Interviewer: A tyrosine on one strand of our target, a DUF736 domain-containing protein, meets a cluster of residues from an antibody Fv.

The target sequence is: MANQPIYKADIQIPADVFKEAKEAGPNDKGLYTITASFWNNDRRQNERQPNYTGQVQVKGKRDGAKGYCSMWDNSGGTPAAVGASSASSEVPF

The starting antibody is: VH: EVKLVESGGGLVKPGGSLKLSCTASGITISKYEMSWVRQIPEKRLEWVASITPNDNEIYPDSVKGRFTISRDNVRNILYLQMSSLRSEDTALYYCARGDKLDYWGQGTLVTVSS VL: DIVMTQAAFSNPVTLGTSASISCRSTKSVDDPDDWNYLYWYLQKPGQSPQLLIYQITNRFSGVPDRFSSSGSGTDFTLRISRVEAEDVGVYYCAQEYRMLYTFGGGTKLEIK

Predicted starting complex, target first:
């Protein structure tokens, strides 16, 4: 527990996304940007499944190639601090 | 070159179950987002499931909890397991490649009737 | 929930003239929170749908240049110049928002 990251993401970047990033070129700081976006995994049923899933794309290239991403919340879900509501477990979003 | 062929449709009573198959050739379905889309005959199209290359499943609320998308990567077959079927699930069910829905099969008819 | 609205029928057109098909969404595609895509599909009689246009203006491979599309925000138009007999069918717009697809009701193109 204490020696794991609180969040872990797997980001799958297809070769075409790398090619498109190179074609777009770096920003004014010499950096390439690929965006990974995550939203709730409403079908999550067990601890092996990610908390968040999403897609990967070259920043600003809406018609481009896509990759896929997943993220796990390994914080253990700190118990809710809402006092009297002991029967529910809520994640702040 | 890309060919998607659906099968497994038929007549089923309300509350019943049915499993659809989509046999793919010309593409490796594990590399792509794959989807099921249904059409009430000569009427609206409705997307009902997608599965991503990293095995995430996405559904609209209309079928969530009743339908399950899956695939057999060895045989290159996409599945749709349907349960708790209702009359409003009556439709022609297409298999499609989910990124842009750019390739479609010919569909398999599911009829849910008493 | 996203709703895509299309008229059920276009005005009948003469072969060789132009047709326009409109689509309206309740969700703007201009949202900088991305992952929002607009598509057009054609379903010819007795066939499955086929992709014509992706991301508002891009023609899919093999689609003739007489098909074009424009729009922004919530309003989109598909134009067909020099309509041919093969263009008969139902045209659907669709919006993909964060991997969820919503289709319009379809617009039937008729030739006089």
């Amino acid at each position: 527990m204490a020696n794991q990251p609180i969040y872990k993401a797997d980001i799958q970047i297809p070769a075409d996304v790398f090619k498109e990033a190179k074609e777009a070129g770096p920003n004014d700081k010499g950096l390439y940007t690929i965006t990974a976006s995550f939203w709730n995994n409403d079908r999550r049923q067990n601890e092996r499944q990610p908390n968040y899933t999403g897609q990967v794309q070259v920043k600003g290239k809406r018609d481009g190639a896509k990759g896929y991403c997943s993220m796990w919340d390994n914080s253990g879900g700190t118990p809710a601090a809402v006092g009297a509501s002991s029967a529910s477990s809520e994640v702040p979003f | 070159e890309v060919k998607l062929v659906e099968s497994g449709g038929g007549l089923v009573k309300p509350g019943g179950s049915l499993k659809l198959s989509c046999t793919a050739s010309g593409i490796t379905i594990s590399k792509y987002e794959m989807s099921w889309v249904r059409q009430i005959p000569e009427k609206r199209l409705e997307w009902v499931a997608s599965i991503t290359p990293n095995d995430n499943e996405i559904y609209p609320d209309s079928v969530k909890g009743r339908f399950t998308i899956s695939r057999d990567n060895v045989r290159n077959i996409l599945y749709l397991q349907m349960s708790s079927l209702r009359s409003e699930d009556t439709a022609l069910y297409y298999c499609a490649r989910g990124d842009k829905l750019d390739y479609w099969g010919q569909g398999t008819l599911v009829t849910v009737s008493s | 929930d996203i709703v895509m609205t299309q008229a059920a029928f276009s005005n009948p057109v003469t072969l060789g003239t132009s047709a326009s098909i409109s689509c309206r969404s309740t969700k703007s595609v201009d949202d900088p929170d991305d992952w929002n895509y607009l598509y057009w599909y054609l379903q010819k009689p007795g066939q499955s749908p086929q992709l014509l246009i992706y991301q508002i203006t891009n023609r899919f491979s093999g689609v003739p240049d007489r098909f074009s599309s424009s729009g922004s925000g919530t309003d989109f138009t598909l134009r067909i110049s020099r309509v041919e007999a093969e263009d008969v069918g139902v045209y659907y717009c669709a919006q993909e928002y964060r991997m969820l697809y919503t289709f319009g009701g379809g617009t039937k193109l008729e030739i006089k």

How should we read the results?

Designer: Every structure and outcome here is computed, and none has been measured. Numbering runs sequentially along each chain, without an antibody scheme.

Interviewer: The first trial puts valine in place of heavy-chain Thr52 and alanine in place of Asn54, both in CDR-H2. The threonine rests against target Tyr68, and the asparagine hydrogen-bonds to target Ser70. What happens?

Designer: The pair is predicted to diminish binding, so the starting design remains the incumbent, our best so far. Val52 still touches Tyr68, and the Ala54 backbone bonds to target Gln12. Losing the Ser70 bond may be the cost, though neither replacement is isolated.

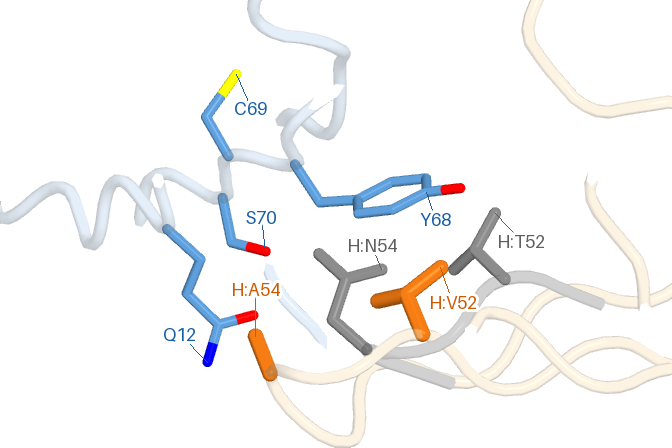
Valine and alanine in place of heavy-chain Thr52 and Asn54, near target Gln12, Tyr68 and Ser70, with old side chains gray, new ones orange and target residues blue. These views use one predicted model apiece and draw its polar contacts as dashes; a bond that most other predictions lack is treated as absent in the text.

Interviewer: What about glutamine in place of heavy-chain Asn54, that same partner of Ser70?

Designer: It is predicted to boost binding and is kept. Glutamine retains the Ser70 bond, adds bonds to the backbone of target Asp10 and Cys69, and nestles against Gln12, Tyr68 and Cys69. Its extra methylene probably supplies the reach. Elsewhere, light-chain Asn58 loses its bond to target Asp63.

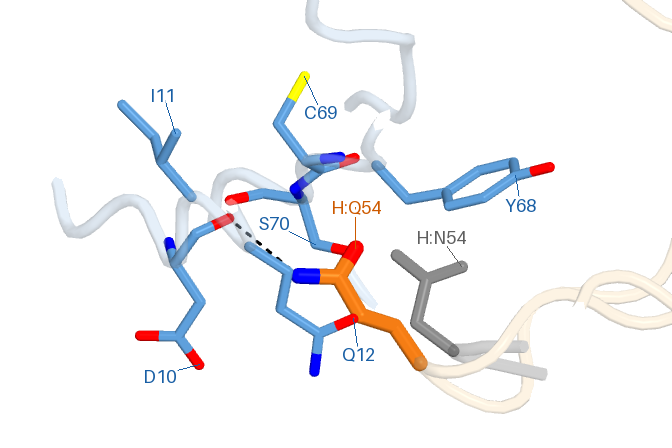
Glutamine in place of heavy-chain Asn54, with target Asp10, Gln12, Tyr68, Cys69 and Ser70.

Interviewer: And asparagine in place of light-chain Gln55, which lies in CDR-L2 against target loop residues Arg62 and Asp63?

Designer: That is predicted to be neutral, and the incumbent stays. Asparagine hydrogen-bonds to both, and light-chain Asn58 regains its bond. These gains may merely offset bonds given up to water.

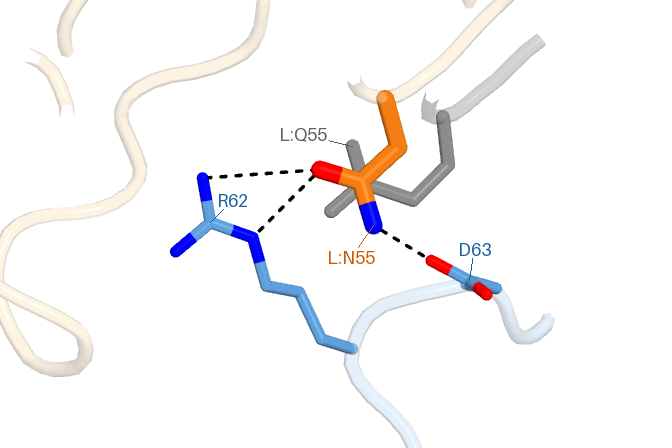
Asparagine in place of light-chain Gln55, with target Arg62 and Asp63.

Interviewer: Next comes tyrosine in place of light-chain Glu96, a CDR-L3 residue salt-bridged to target Lys66.

Designer: The predicted effect is positive, so tyrosine joins the incumbent. It lies against Lys66 and hydrogen-bonds to target Gln55. Heavy-chain Asp99, already bridged to that lysine, now presses against it too. Perhaps one acid suffices, leaving a ring to cover the lysine's hydrocarbon stem.

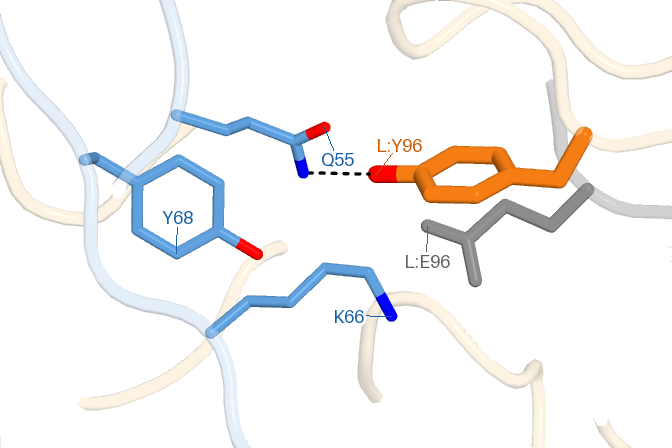
Tyrosine in place of light-chain Glu96, with target Gln55, Lys66 and Tyr68.

Interviewer: Consider leucine in place of heavy-chain Glu33, with glutamate in place of light-chain Asp34. Glu33, in CDR-H1, touches and hydrogen-bonds to target Tyr68, while Asp34, in CDR-L1, has no lasting contact.

Designer: Together they are predicted to be strongly deleterious and are dropped. Leucine touches Tyr68 but cannot bond to its hydroxyl, a plausible cause, and Glu34 finds no stable partner. Light-chain Tyr96 and Met99 also lose contact with target Lys66 and Trp39, respectively.

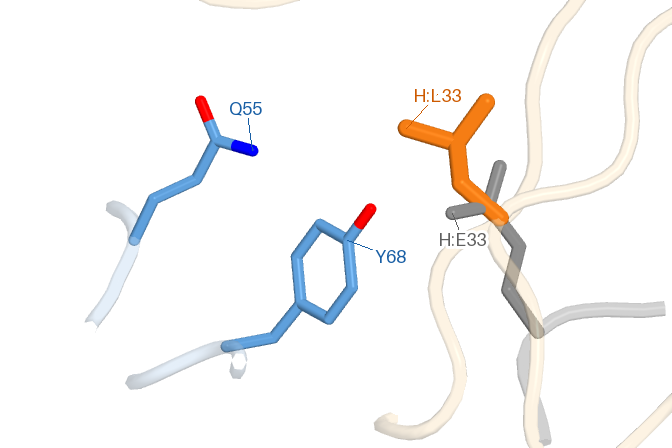
Leucine in place of heavy-chain Glu33, with target Gln55 and Tyr68.

Interviewer: What of aspartate in place of heavy-chain Glu33, Tyr68's partner, plus glycine in place of heavy-chain Asn56, which touches target Thr53 and bonds to Ser70?

Designer: The predicted effect is strongly negative, and the incumbent holds. The modelled complex is too uncertain to read contacts from, so they offer no explanation.

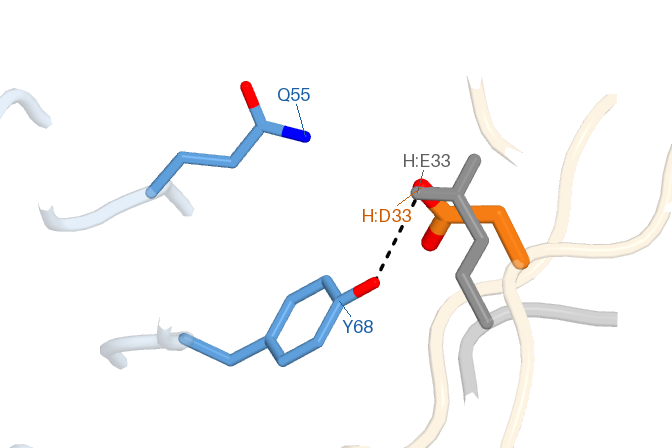
Aspartate in place of heavy-chain Glu33, with target Gln55 and Tyr68.

Interviewer: Now take tyrosine in place of light-chain Asn58, which grazes target Asp63, and glutamine in place of light-chain Met99, which sits among target Trp39, Gly54, Gln55 and Tyr68.

Designer: This trial is predicted to diminish binding sharply, so neither is kept. Tyr58 leans on Asp63, while Gln99 trades methionine's packing for a bond to target Thr53. Heavy-chain Glu57 and Tyr59 lose target Arg43, and light-chain Tyr96 loses Lys66. An amide probably suits that aromatic patch poorly, though either replacement could contribute.

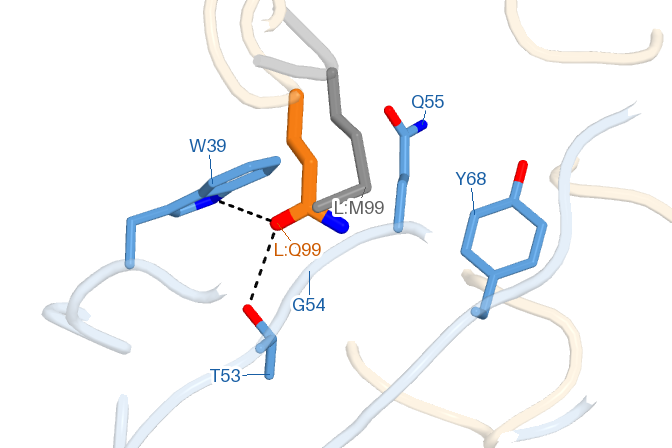
Glutamine in place of light-chain Met99, with target Trp39, Thr53, Gly54, Gln55 and Tyr68.

Interviewer: How does glutamine in place of heavy-chain Glu33, beside Tyr68, fare alone?

Designer: It is predicted to be deleterious, so glutamate stays. Glutamine touches Tyr68 without the hydrogen bond, and light-chain Tyr96 again loses Lys66. With size nearly unchanged, the carboxylate seems to matter, probably as a stronger acceptor for the tyrosine hydroxyl.

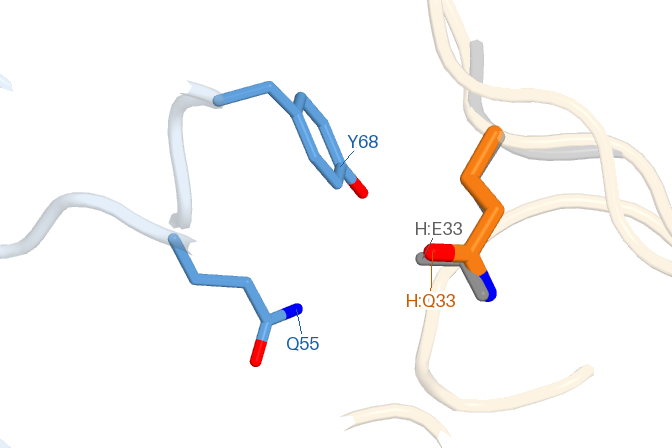
Glutamine in place of heavy-chain Glu33, with target Gln55 and Tyr68.

Interviewer: And arginine in place of heavy-chain Lys100, whose positive charge in CDR-H3 sits near target Lys66?

Designer: The predicted effect is negligible, leaving the incumbent unchanged. Arginine bonds to the backbone of target Asp63 and Gly64, but the like charges remain close, and light-chain Tyr54 loses contact with Asp63. Gains and losses may cancel.

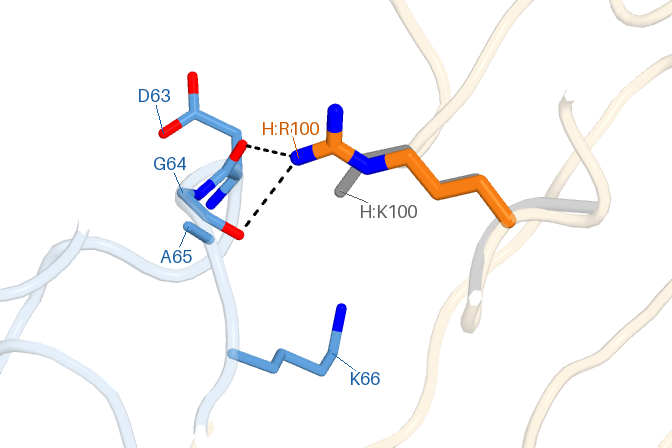
Arginine in place of heavy-chain Lys100, with target Asp63, Gly64 and Lys66.

Interviewer: What about asparagine in place of heavy-chain Glu33, which bonds to Tyr68?

Designer: This replacement is predicted to diminish binding and is discarded. Like glutamine, it keeps the packing but loses the bond, and light-chain Tyr96 slips off Lys66. That again suggests a neutral amide cannot stand in for glutamate.

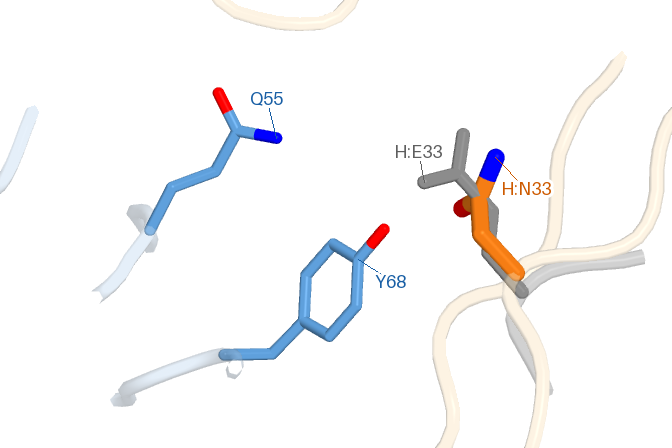
Asparagine in place of heavy-chain Glu33, with target Gln55 and Tyr68.

Interviewer: The next trial has glycine in place of heavy-chain Tyr59, which rests on target Arg43, and glutamate in place of the unengaged light-chain Asp34.

Designer: The combination is predicted to be beneficial, and both carry forward. The backbones of heavy-chain Gly59 and Pro60 bond to Arg43, which loses its salt bridge with heavy-chain Glu57. The Glu34 backbone bonds to target Arg62. Removing the ring may let Arg43 approach the main chain, but the credit cannot be divided.

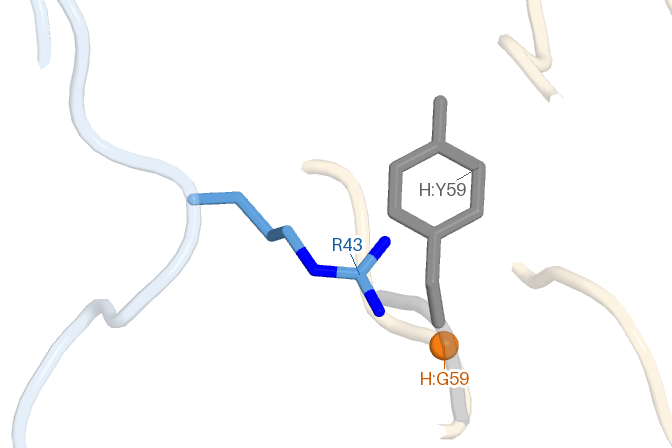
Glycine in place of heavy-chain Tyr59, with target Arg43.

Interviewer: What follows from glutamine in place of heavy-chain Asp99, the CDR-H3 residue that touches and salt-bridges target Lys66?

Designer: The predicted effect is negative, so aspartate remains. Glutamine bonds to target Gln55 instead. Lys66 is left without a salt bridge to the antibody, which likely outweighs the new bond.

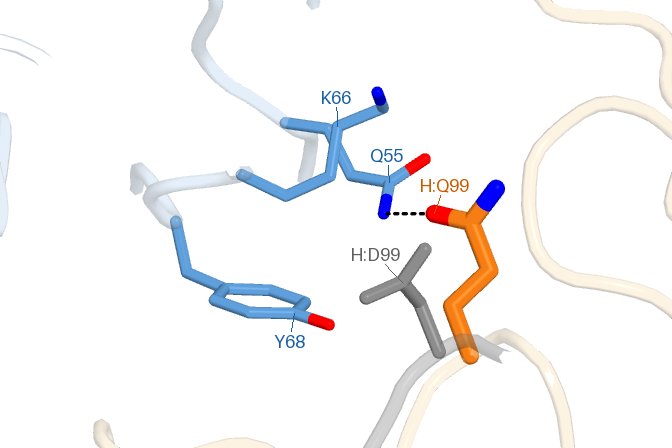
Glutamine in place of heavy-chain Asp99, with target Gln55, Lys66 and Tyr68.

Interviewer: Consider asparagine in place of light-chain Glu34, whose backbone bonds to Arg62, and glutamate in place of light-chain Arg98, which lies against target Trp39.

Designer: They are predicted to diminish binding greatly, and neither stays. Asn34 shifts to target Thr35 and Gln57, while Glu98 still touches Trp39. Arg62 loses its bond to light-chain Val29 but gains a salt bridge with light-chain Asp30. An aromatic face generally prefers a cation to an anion, which may explain the loss, though so might the rearranged CDR-L1 contacts.

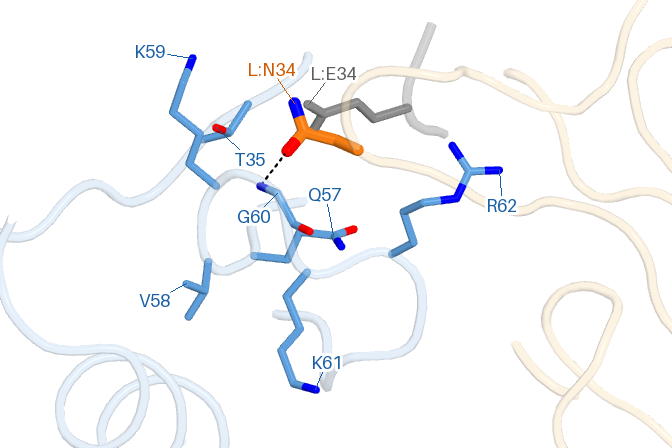
Asparagine in place of light-chain Glu34, with target Thr35, Gln57 and Arg62.

Interviewer: And asparagine in place of heavy-chain Pro53, which touches Tyr68, with tyrosine in place of light-chain Asn58, at the edge of Asp63?

Designer: That pair is predicted to be deleterious and is set aside. Each new residue touches the same partner, while light-chain Gln55 loses Asp63. The contacts explain little, although proline's rigidity may help shape CDR-H2.

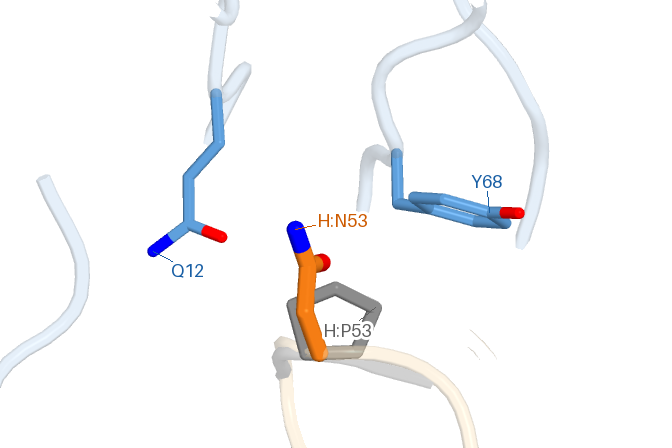
Asparagine in place of heavy-chain Pro53, with target Gln12 and Tyr68.

Interviewer: What about tyrosine in place of heavy-chain Gly59, backbone-bonded to Arg43, and alanine in place of heavy-chain Asp99, bridged to Lys66?

Designer: The predicted effect is strongly negative, so the incumbent stands. Tyr59 keeps the backbone bond, but neighbouring Pro60 loses its own. Alanine touches Lys66 without balancing its charge. Both losses may count, despite a new salt bridge between heavy-chain Lys100 and target Asp63.

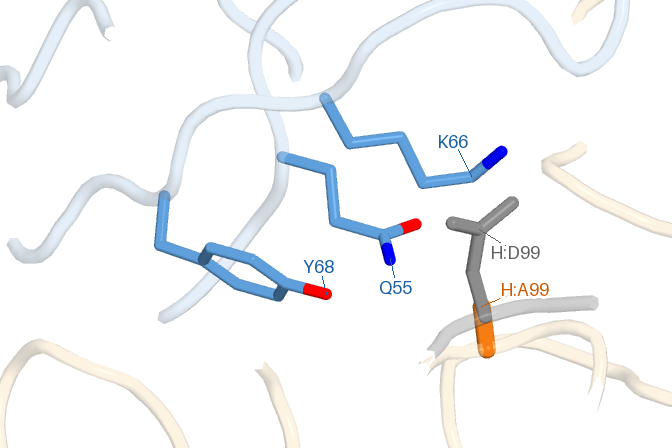
Alanine in place of heavy-chain Asp99, with target Gln55, Lys66 and Tyr68.

Interviewer: Which design comes out best overall?

Designer: The one carrying heavy-chain Gln54 and Gly59 with light-chain Glu34 and Tyr96. It is predicted to bind far better than the start, with a confidently modelled interface.

Its sequence is: VH: EVKLVESGGGLVKPGGSLKLSCTASGITISKYEMSWVRQIPEKRLEWVASITPQDNEIGPDSVKGRFTISRDNVRNILYLQMSSLRSEDTALYYCARGDKLDYWGQGTLVTVSS VL: DIVMTQAAFSNPVTLGTSASISCRSTKSVDDPDEWNYLYWYLQKPGQSPQLLIYQITNRFSGVPDRFSSSGSGTDFTLRISRVEAEDVGVYYCAQYYRMLYTFGGGTKLEIK

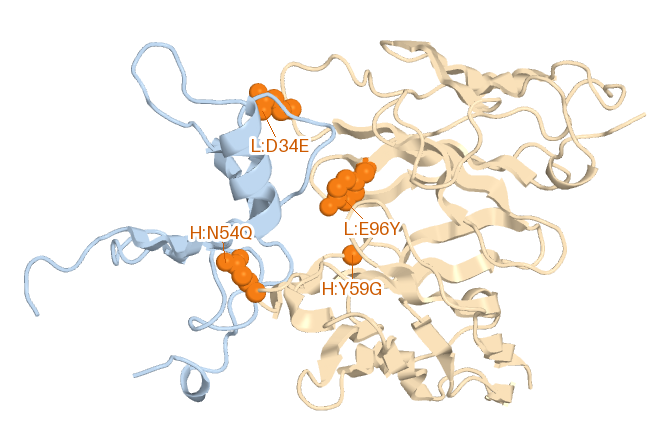
The final complex, with the target pale blue, the antibody pale orange and the changed side chains as orange spheres.

Interviewer: So what does this target want from a binder?

Designer: The predictions favor surrounding target Tyr68 with a hydrogen-bonding glutamate at heavy-chain position 33 and packing from heavy-chain Thr52 and Pro53 and light-chain Met99. Glutamine at heavy-chain position 54 reaches the nearby strand backbones. For target Lys66, they favor one acid, heavy-chain Asp99, and a ring, light-chain Tyr96.

Target Arg43 and Arg62 are held largely by antibody backbone, with heavy-chain Gly59 and light-chain Glu34 favored as a pair. Light-chain Trp35 spreads across the target strands around Ser37, Trp39 and Gln57, though no trial tests it.

The predictions argue against neutral side chains at heavy-chain positions 33 and 99. Less certainly, since the evidence comes from paired replacements, they disfavor an acid at light-chain position 98 or an amide at light-chain position 99, both beside target Trp39. Extra hydrogen bonds around target Asp63 bring no predicted gain.